The target was Membrane Associated Guanylate Kinase Inverted-2 (MAGI-2).

Target sequence: GSSGSSGYKELDVHLRRMESGFGFRILGGDEPGQPILIGAVIAMGSADRDGRLHPGDELVYVDGIPVAGKTHRYVIDLMHHAARNGQVNLTVRRKVLSGPSSG

Starting nanobody, numbered sequentially along the chain: QVQLVESGGGLVQPGGSLRLSCAASGFTFSDYDMGWYRQAPGKQRELVARFISDRFTDYADSVKGRFTISGDNAKNTVYLQMNSLKPEDTAVYYCNARRWDSDGGVKPEEYWGQGTQVTVSS

A model of the two together, with the target as the first chain:
């Protein structure tokens, strides 16, 4: 079952682009296979105002396109396309660990 | 005003240990991916270890099991513990910090330290 084990959850986050962009930093992704992580969420930016994106989340889809195992360059190209549309749908994976449980 | 300052290098015999430190000032290191690189004479600079908070660590195959990267958020400092040192580890070791903006260019916001010499010889 889903309870009592450590694991990950996926979250879909929709962001509208503000004058300052989407308002977050990307870390990792230097080589294929390295995770691509959400770094800082910029105060008062789009991601911060939405409230769902957290530092440490792993980015796994951009507008439905899988980015796991890709480089930061691949992700930046997808984000540039999203910027032209004024919005982006992100899917992130977040580690969940709640309460005393055994795995 | 952003600086990375390495320390802890020196001369050590094979099998010995050293601990390198990289103190960050002018920014909070946990907002960046942090790495240790090294460059031996006549060789290209190569990644040794990478550290992104508590989410990611990675090591070059040549140092795996011997080197450990860690961080101390309160001191804004990243460390490289180097055990079982070999002559092949002789190099200048550099600290690096990088991050990318979500809809910026492909070039990162990146900073380098001045480097610290590690020499492993009998």
């Amino acid at each position: 079952g889903s309870s009592g084990s450590s694991g990950y959850k996926e979250l879909d986050v929709h962001l509208r682009r503000m004058e300052s962009g989407f308002g977050f930093r990307i870390l990792g992704g230097d080589e294929p296979g390295q995770p691509i992580l959400i770094g800082a969420v910029i105060a008062m930016g789009s991601a911060d105002r939405d409230g769902r994106l957290h530092p440490g989340d792993e980015l796994v889809y951009v507008d439905g396109i899988p980015v796991a195992g890709k480089t930061h360059r691949y992700v930046i190209d997808l984000m540039h396309h999203a910027a032209r549309n004024g919005q982006v749908n992100l899917t992130v994976r977040r580690k969940v660990l709640s309460g005393p449980s055994s795995g | 005003q952003v600086q990375l300052v390495e320390s802890g290098g020196g001369l050590v015999q094979p099998g010995g240990s050293l601990r390198l430190s990289c103190a960050a000032s002018g920014f909070t290191f946990s907002d960046y991916d942090m790495g240790w690189y090294r460059q031996a004479p006549g060789k290209q600079r190569e990644l040794v270890a990478r550290f992104i908070s508590d989410r990611f660590t990675d090591y070059a195959d040549s140092v795996k099991g011997r080197f450990t990267i860690s961080g101390d958020n309160a001191k804004n400092t990243v460390y490289l513990q180097m055990n079982s040192l070999k002559p092949e580890d002789t190099a200048v070791y550099y600290c690096n910090a990088r991050r990318w903006d979500s809809d910026g260019g492909v070039k990162p916001e990146e900073y380098w330290g001045q480097g610290t010499q590690v020499t492993v010889s009998s």

All structures were predicted, and effects on binding were estimated from those models rather than measured.

Round 1 tested D101F, which ranked worse than the starting sequence. D101, in the binder's CDR3, had formed a salt bridge with target R25. Phenylalanine replaced that small acidic group with a bulky neutral ring, and the complex could no longer be modelled reliably. D101 was retained.

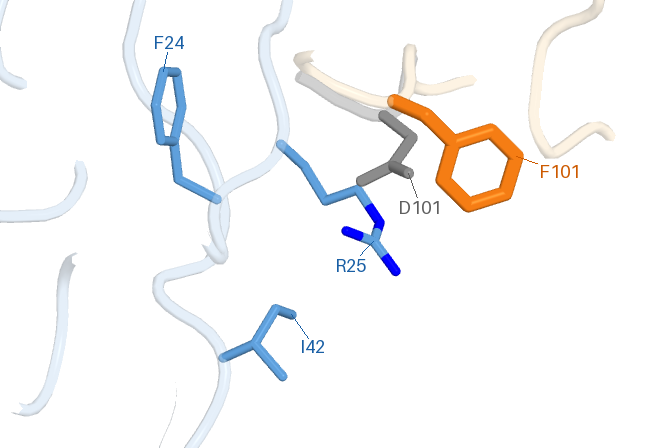
D101F beside target F24, R25 and I42, with the old side chain in gray, the new one in orange and target residues in blue. Here and below, any dashes link polar atoms that lie close in one sampled model; only those that persist from model to model count as bonds in the text.

In round 2, D33E+R50K ranked better and became the parent sequence. In CDR1, E33 kept the hydrogen bond to the backbone of target G28 and still lay near the like charge of target D30. In CDR2, K50 preserved the salt bridge to D30, packed against it and added a hydrogen bond to target Q34. Elsewhere, binder D103 gained contact with target G21, while binder R98 lost its salt bridge to D30 and binder W100 its hydrogen bond to target H72. Neither substitution could be credited separately.

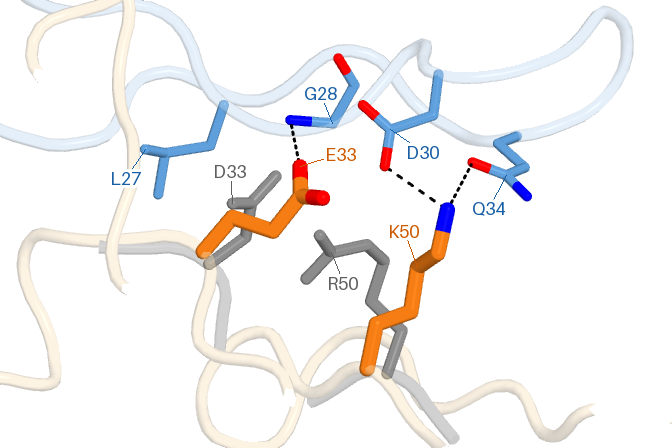
D33E+R50K with target L27, G28, D30 and Q34.

Round 3 introduced D101E+E109Y into CDR3, and predicted affinity decreased sharply. E101 still formed a salt bridge with target R25, and position 109 had no stable contact before or after. Binder R98 regained its bridge to target D30, but the newly acquired contacts with target Q34 and G21 disappeared. These modest shifts did not explain so large a drop, and the pair was discarded.

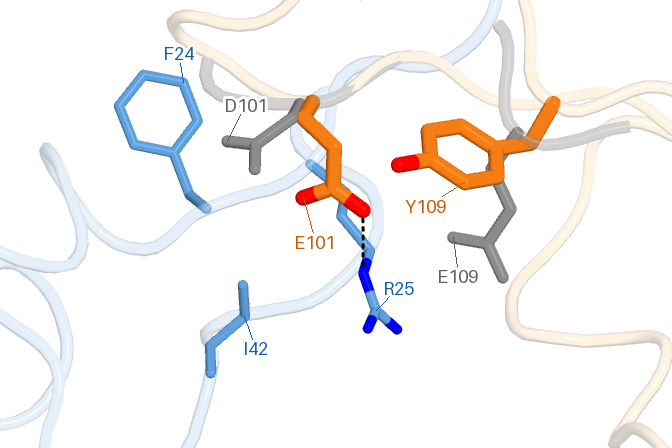
D101E+E109Y with target F24, R25 and I42.

R98L+D101K+V106I, in round 4, ranked far lower than the parent sequence. In the parent, binder R98 had grazed target L27, D101 had paired with target R25, and V106 had rested against target R73. The variant had no dependable binding geometry. A lysine facing R25 may have been repelled, although its effect could not be separated from the others.

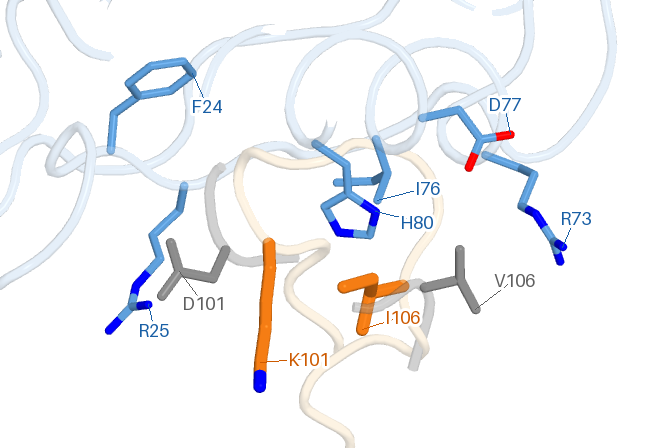
V106I and D101K overlaid on the parent's pose, near target F24, R25, R73, I76 and H80.

The predicted effect of Y32L+F56Y+G104T in round 5 was strongly negative. Binder Y32 had only brushed target L27, whereas F56 had lain against target Q34 and P35, and the G104 backbone had hydrogen-bonded to target H80. The variant could not be placed with confidence. A branched threonine might have restricted a loop shape that glycine allowed, but this was not tested alone.

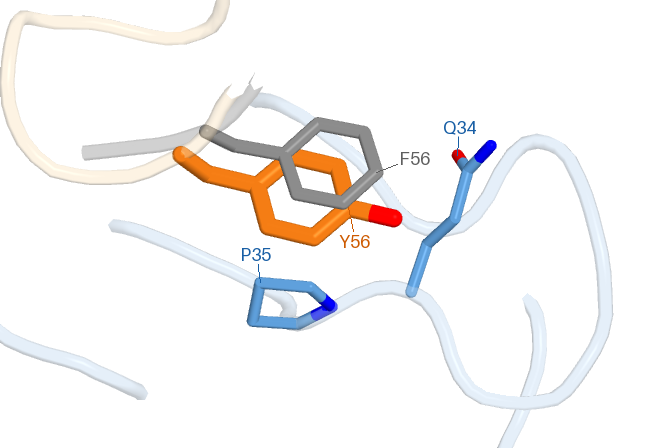
F56Y next to target Q34 and P35.

Round 6 tried S102E+E109K, which was predicted to bind much more weakly. Binder S102 had sat against F24 in a target strand, with hydrogen bonding that included a backbone-to-backbone link, while E109 had no lasting partner. No reliable complex emerged. One plausible cause was the cost of putting a charged glutamate beside a hydrophobic part of the target.

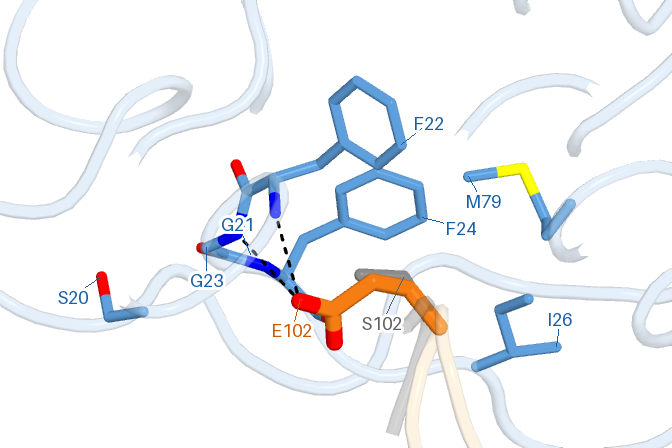
S102E among target F22, G23, F24, I26 and M79.

In round 7, I52F alone ranked far worse. This CDR2 isoleucine had packed against target L27 and L37, and with phenylalanine the binder's placement became uncertain. Since both side chains are hydrophobic, the result suggested that size or shape mattered here, with a rigid aromatic ring fitting poorly.

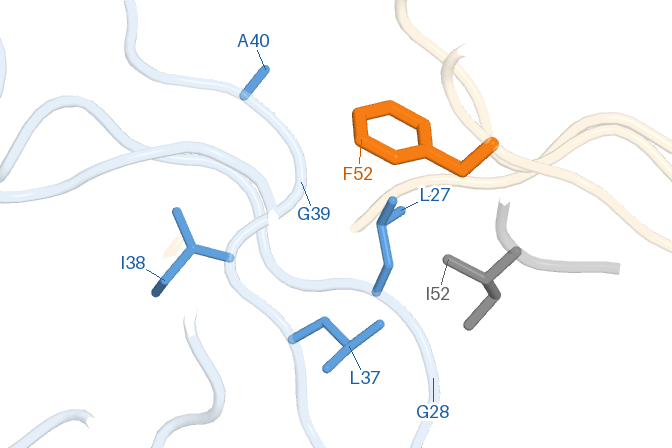
I52F with target L27, G28, L37 and neighbouring residues.

Y32M+R98F+S102N ranked far lower in round 8, leaving the parent sequence unchanged. Binder Y32 and R98 had both made only marginal contact with target L27, while S102 had been bonded to the backbone of target F24. The new model was too uncertain for its contacts to be read. Asparagine may have disturbed the backbone pairing, though the other substitutions could also have altered the loops.

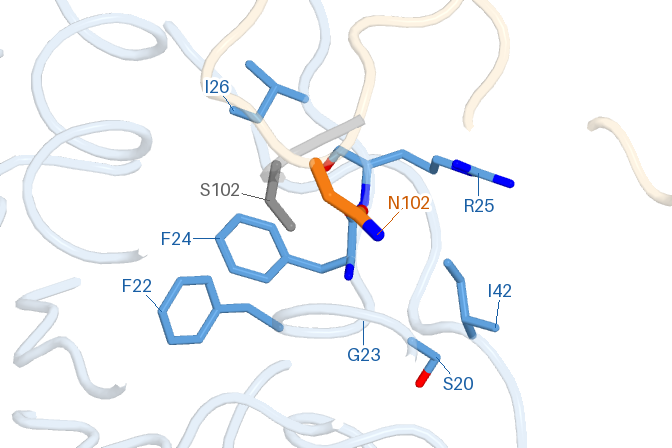
S102N overlaid on the parent's pose, near target F22, G23, F24, R25 and I26.

With D31L+R55D+S102V in round 9, predicted affinity increased, and all three were carried forward. In CDR1, D31 had contacted target A40, whereas L31 reached target G39 and P55. In CDR2, R55 had touched target L37 and hydrogen-bonded to the target G56 backbone; D55 instead formed a salt bridge with target K95. V102 kept the backbone pairing with target F24 and extended its packing to target I26 and M79, a hydrophobic patch that plausibly suited valine better than serine.

Nearby, binder W100 gained contact with target L27 and recovered its hydrogen bond to target H72, and binder D101 packed against target R25. Binder K50, I52 and D103 lost their respective interactions with target Q34, L27 and R17. This round alone could not show which substitution mattered most.

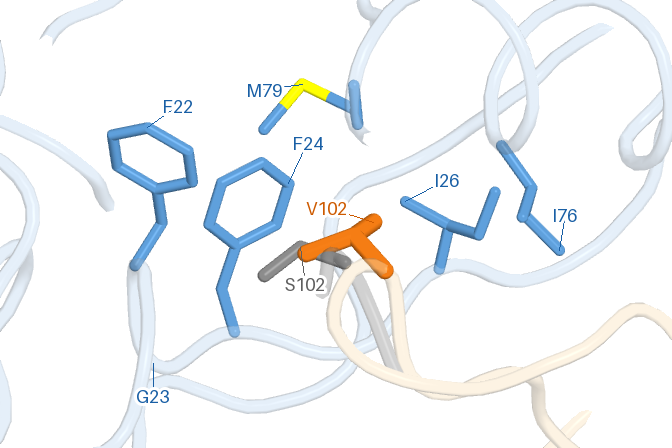
S102V among target F22, F24, I26, I76 and M79.

Round 10, D55S+V106A, ranked about the same as the new parent sequence and was not adopted. S55 gave up the salt bridge and only skimmed target K95, while the shorter A106 lost most of the contact with target R73. Neither interaction therefore appeared essential, unless the two substitutions had offset each other.

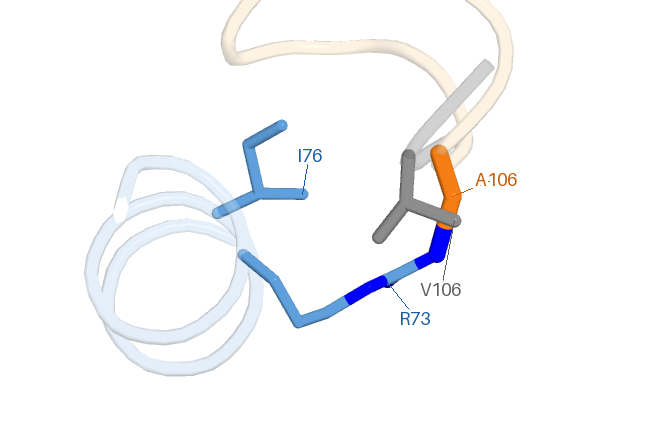
V106A beside target R73 and I76.

The reversion L31D in round 11 left predicted affinity essentially unchanged. Aspartate returned to target A40, in place of leucine's contacts with target G39 and P55. This implied that the gain in round 9 had come mainly from positions 55 and 102, with round 10 pointing tentatively to V102. L31 stayed in the parent sequence.

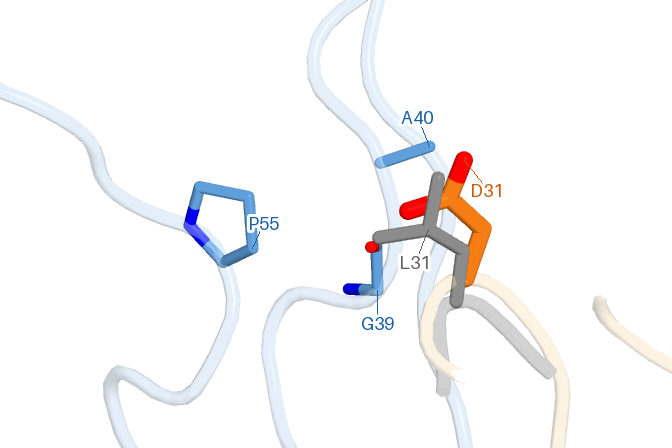
L31D with target G39, A40 and P55.

In round 12, I52D+R99P had a large negative predicted effect. Binder I52 had nestled against target G28, P35 and L37, and R99 had lain along target R25 despite their shared positive charge. The variant gave no trustworthy arrangement of the two chains. Aspartate would put a charge on a nonpolar surface, and proline could distort the CDR3 backbone, so either might have been responsible.

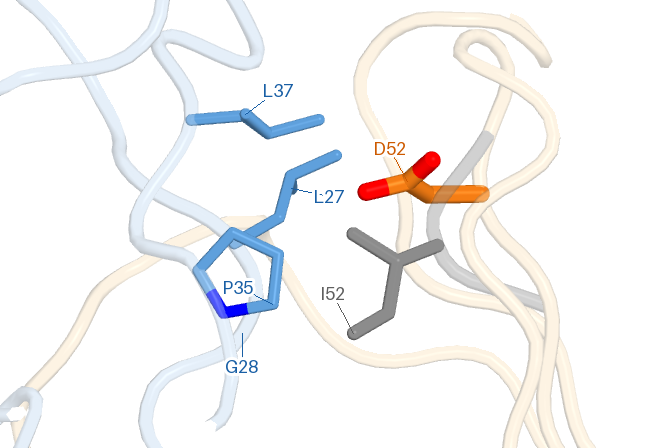
I52D overlaid on the parent's pose, with target L27, G28, P35 and L37.

I52V+G105K ranked level with the parent sequence in round 13 and was not kept. The smaller V52 held on to target L37 but lost G28 and P35. Binder position 105 made only glancing contact with target I76 as either glycine or lysine, and binder D103 gained packing against target F22. A slightly smaller aliphatic residue thus seemed acceptable at position 52.

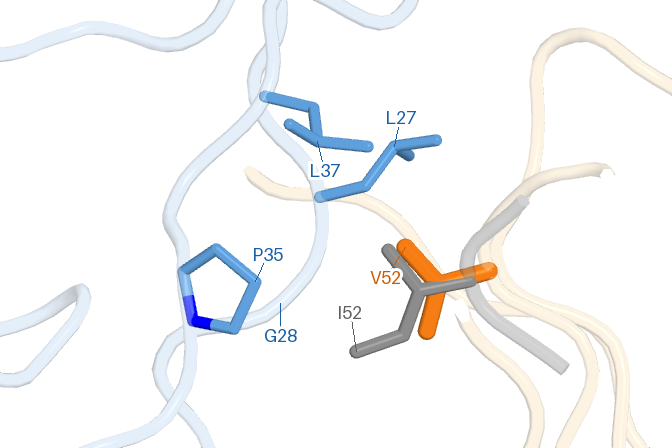
I52V with target L27, G28, P35 and L37.

Round 14 combined F56R+D101E, and the variant was predicted to bind far more weakly. The ring of binder F56 had covered target P35 and L37, and D101 had both packed and paired with target R25. No new contacts could be assigned with confidence. Arginine may have suited the nonpolar patch poorly, but D101E had also been part of the steep decline in round 3.

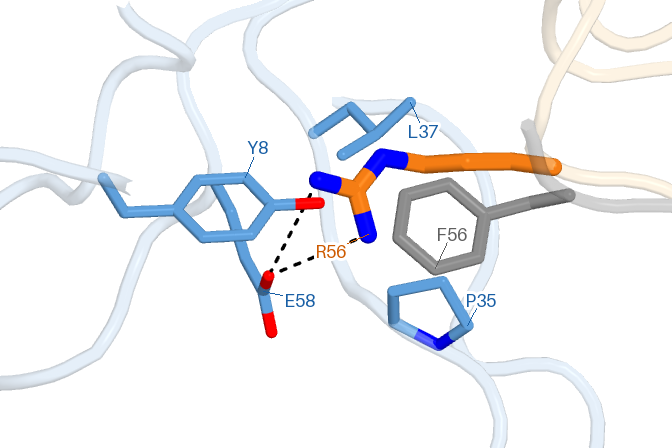
F56R near target Y8, P35, L37 and E58.

For L31Y+E33R+G104A, in round 15, predicted affinity decreased steeply. Binder L31 had contacted target G39 and P55, E33 had hydrogen-bonded to the target G28 backbone, and G104 had bonded through its own backbone to target H80. Although arginine at position 33 might have complemented target D30, the variant found no convincing placement. As in round 5, G104 had been replaced alongside other residues, so the cause remained unresolved.

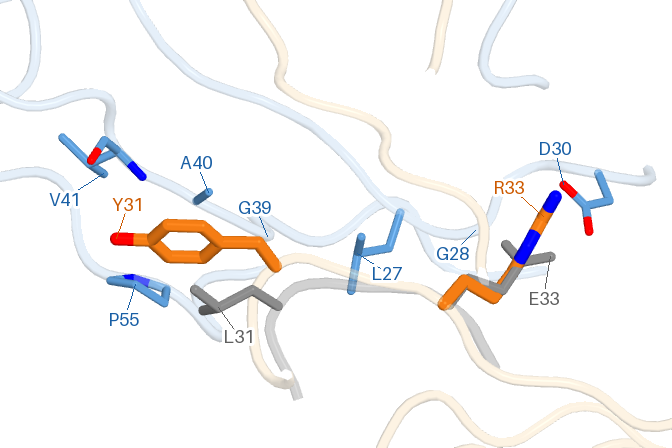
L31Y and E33R overlaid on the parent's pose, near target G28, D30, G39, A40 and P55.

Round 16 tested E33L on its own, and it ranked far worse. Leucine removed the like-charge pairing with target D30 and packed against that residue, but lost the hydrogen bond to the target G28 backbone. Other contacts shifted too: binder K50 gained a salt bridge to target E31, binder R99 reached target L27 and the G39 backbone, and binder D101 lost its bridge to target R25. The polar contact with G28 appeared to be worth more than relief from charge repulsion.

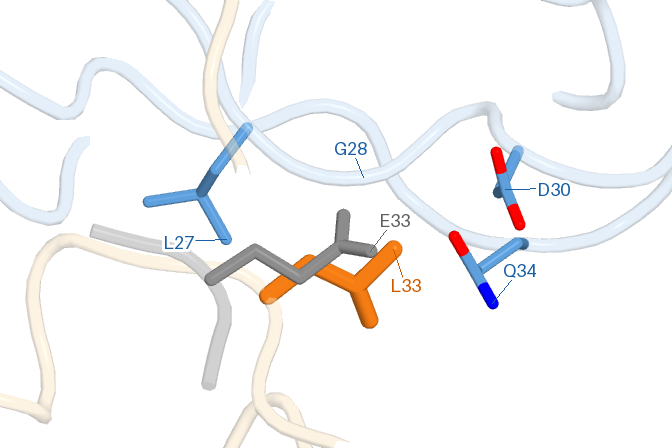
E33L with target L27, G28, D30 and Q34.

In round 17, the predicted effect of I52F+D55W+V106T was strongly negative. F52 contacted target L27, G28 and L37 but no longer P35. W55 exchanged the salt bridge with target K95 for packing against target L37 and G56, and T106 stayed against target R73. Binder E109 gained a salt bridge to target R25, while binder W100 lost target L27. I52F was the likeliest contributor, given its result alone in round 7.

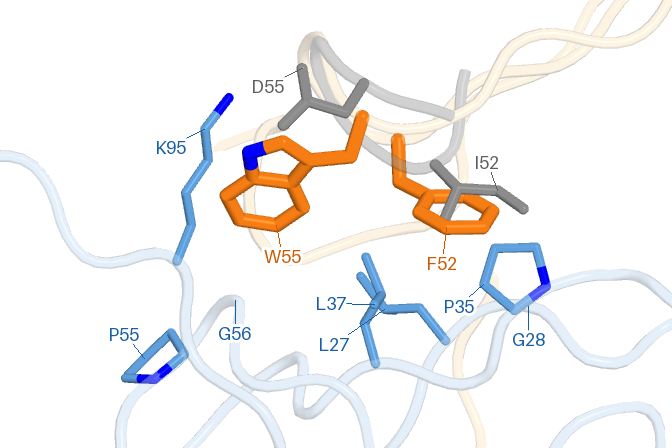
I52F and D55W among target L27, G28, P35, L37, G56 and K95.

R99Y, in round 18, was predicted to bind more tightly and became the parent sequence. The CDR3 arginine had held a positive charge close to target R25. Tyrosine kept the packing and added a hydrogen bond to R25, probably benefiting from the removal of repulsion as well. Binder V106 gained contact with target I76, and binder L31 lost target G39. Binder D101 lost both its packing and its salt bridge with R25, so that bridge was evidently dispensable in this setting.

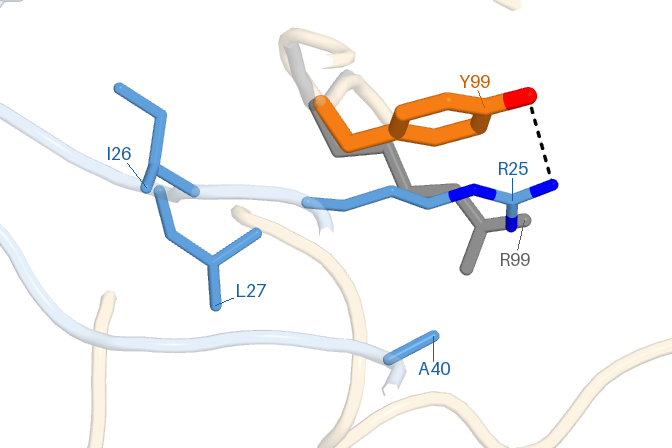
R99Y beside target R25, I26, L27 and A40.

Round 19 tried L31I, which ranked lower and was set aside. Leucine had contacted target A40 and P55; isoleucine touched G39 and A40 instead, and binder E33 gained contact with target L27. Losing P55 was not a sufficient explanation, since aspartate had lost it without penalty in round 11, albeit in an earlier parent sequence.

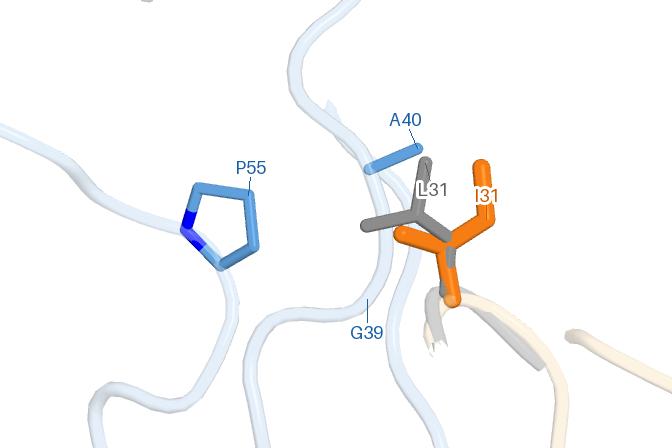
L31I with target G39, A40 and P55.

The best design was that of round 18, carrying D31L+D33E+R50K+R55D+R99Y+S102V. It ranked far better than the starting nanobody, and its interface was predicted with confidence.

Final sequence: QVQLVESGGGLVQPGGSLRLSCAASGFTFSLYEMGWYRQAPGKQRELVAKFISDDFTDYADSVKGRFTISGDNAKNTVYLQMNSLKPEDTAVYYCNARYWDVDGGVKPEEYWGQGTQVTVSS

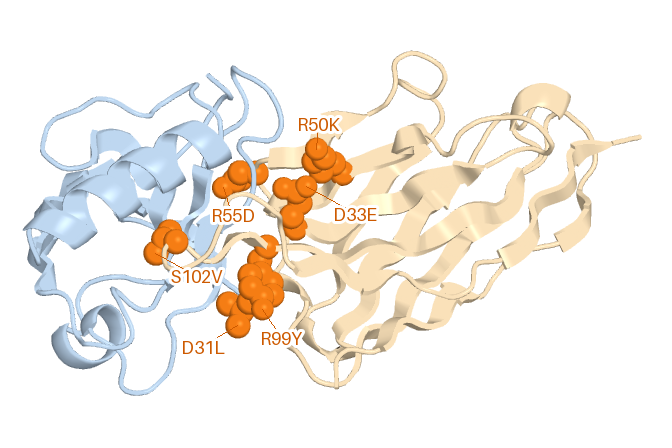
The final complex, with the target in pale blue, the binder in pale orange and side chains that differ from the start as orange spheres.

Overall, the predictions favored a CDR3 that paired its backbone with a target strand, W100 with target I26 and V102 with target F24. W100, never varied, also lay against target L27, H72 and I76. A small hydrophobic residue appeared to suit position 102, facing target F24, I26 and M79, and a neutral, hydrogen-bonding aromatic suited position 99, facing target R25. Outside CDR3, the favored designs had an acidic residue at 33 bonding to the target G28 backbone, a basic one at 50 pairing with target D30, and a compact aliphatic residue at 52 together with F56 over target P35 and L37. Binder positions 55, 105 and 106 tolerated some change, and 31 accepted leucine or aspartate, though isoleucine ranked lower.

The predictions most clearly disfavored phenylalanine at binder positions 52 and 101 and leucine at 33. Every replacement of D101 ranked worse, although its salt bridge could not account for that. On the weaker evidence of combined substitutions, they also favored keeping G104 and avoiding charge at 52 or 56, proline at 99, and larger polar side chains at 102.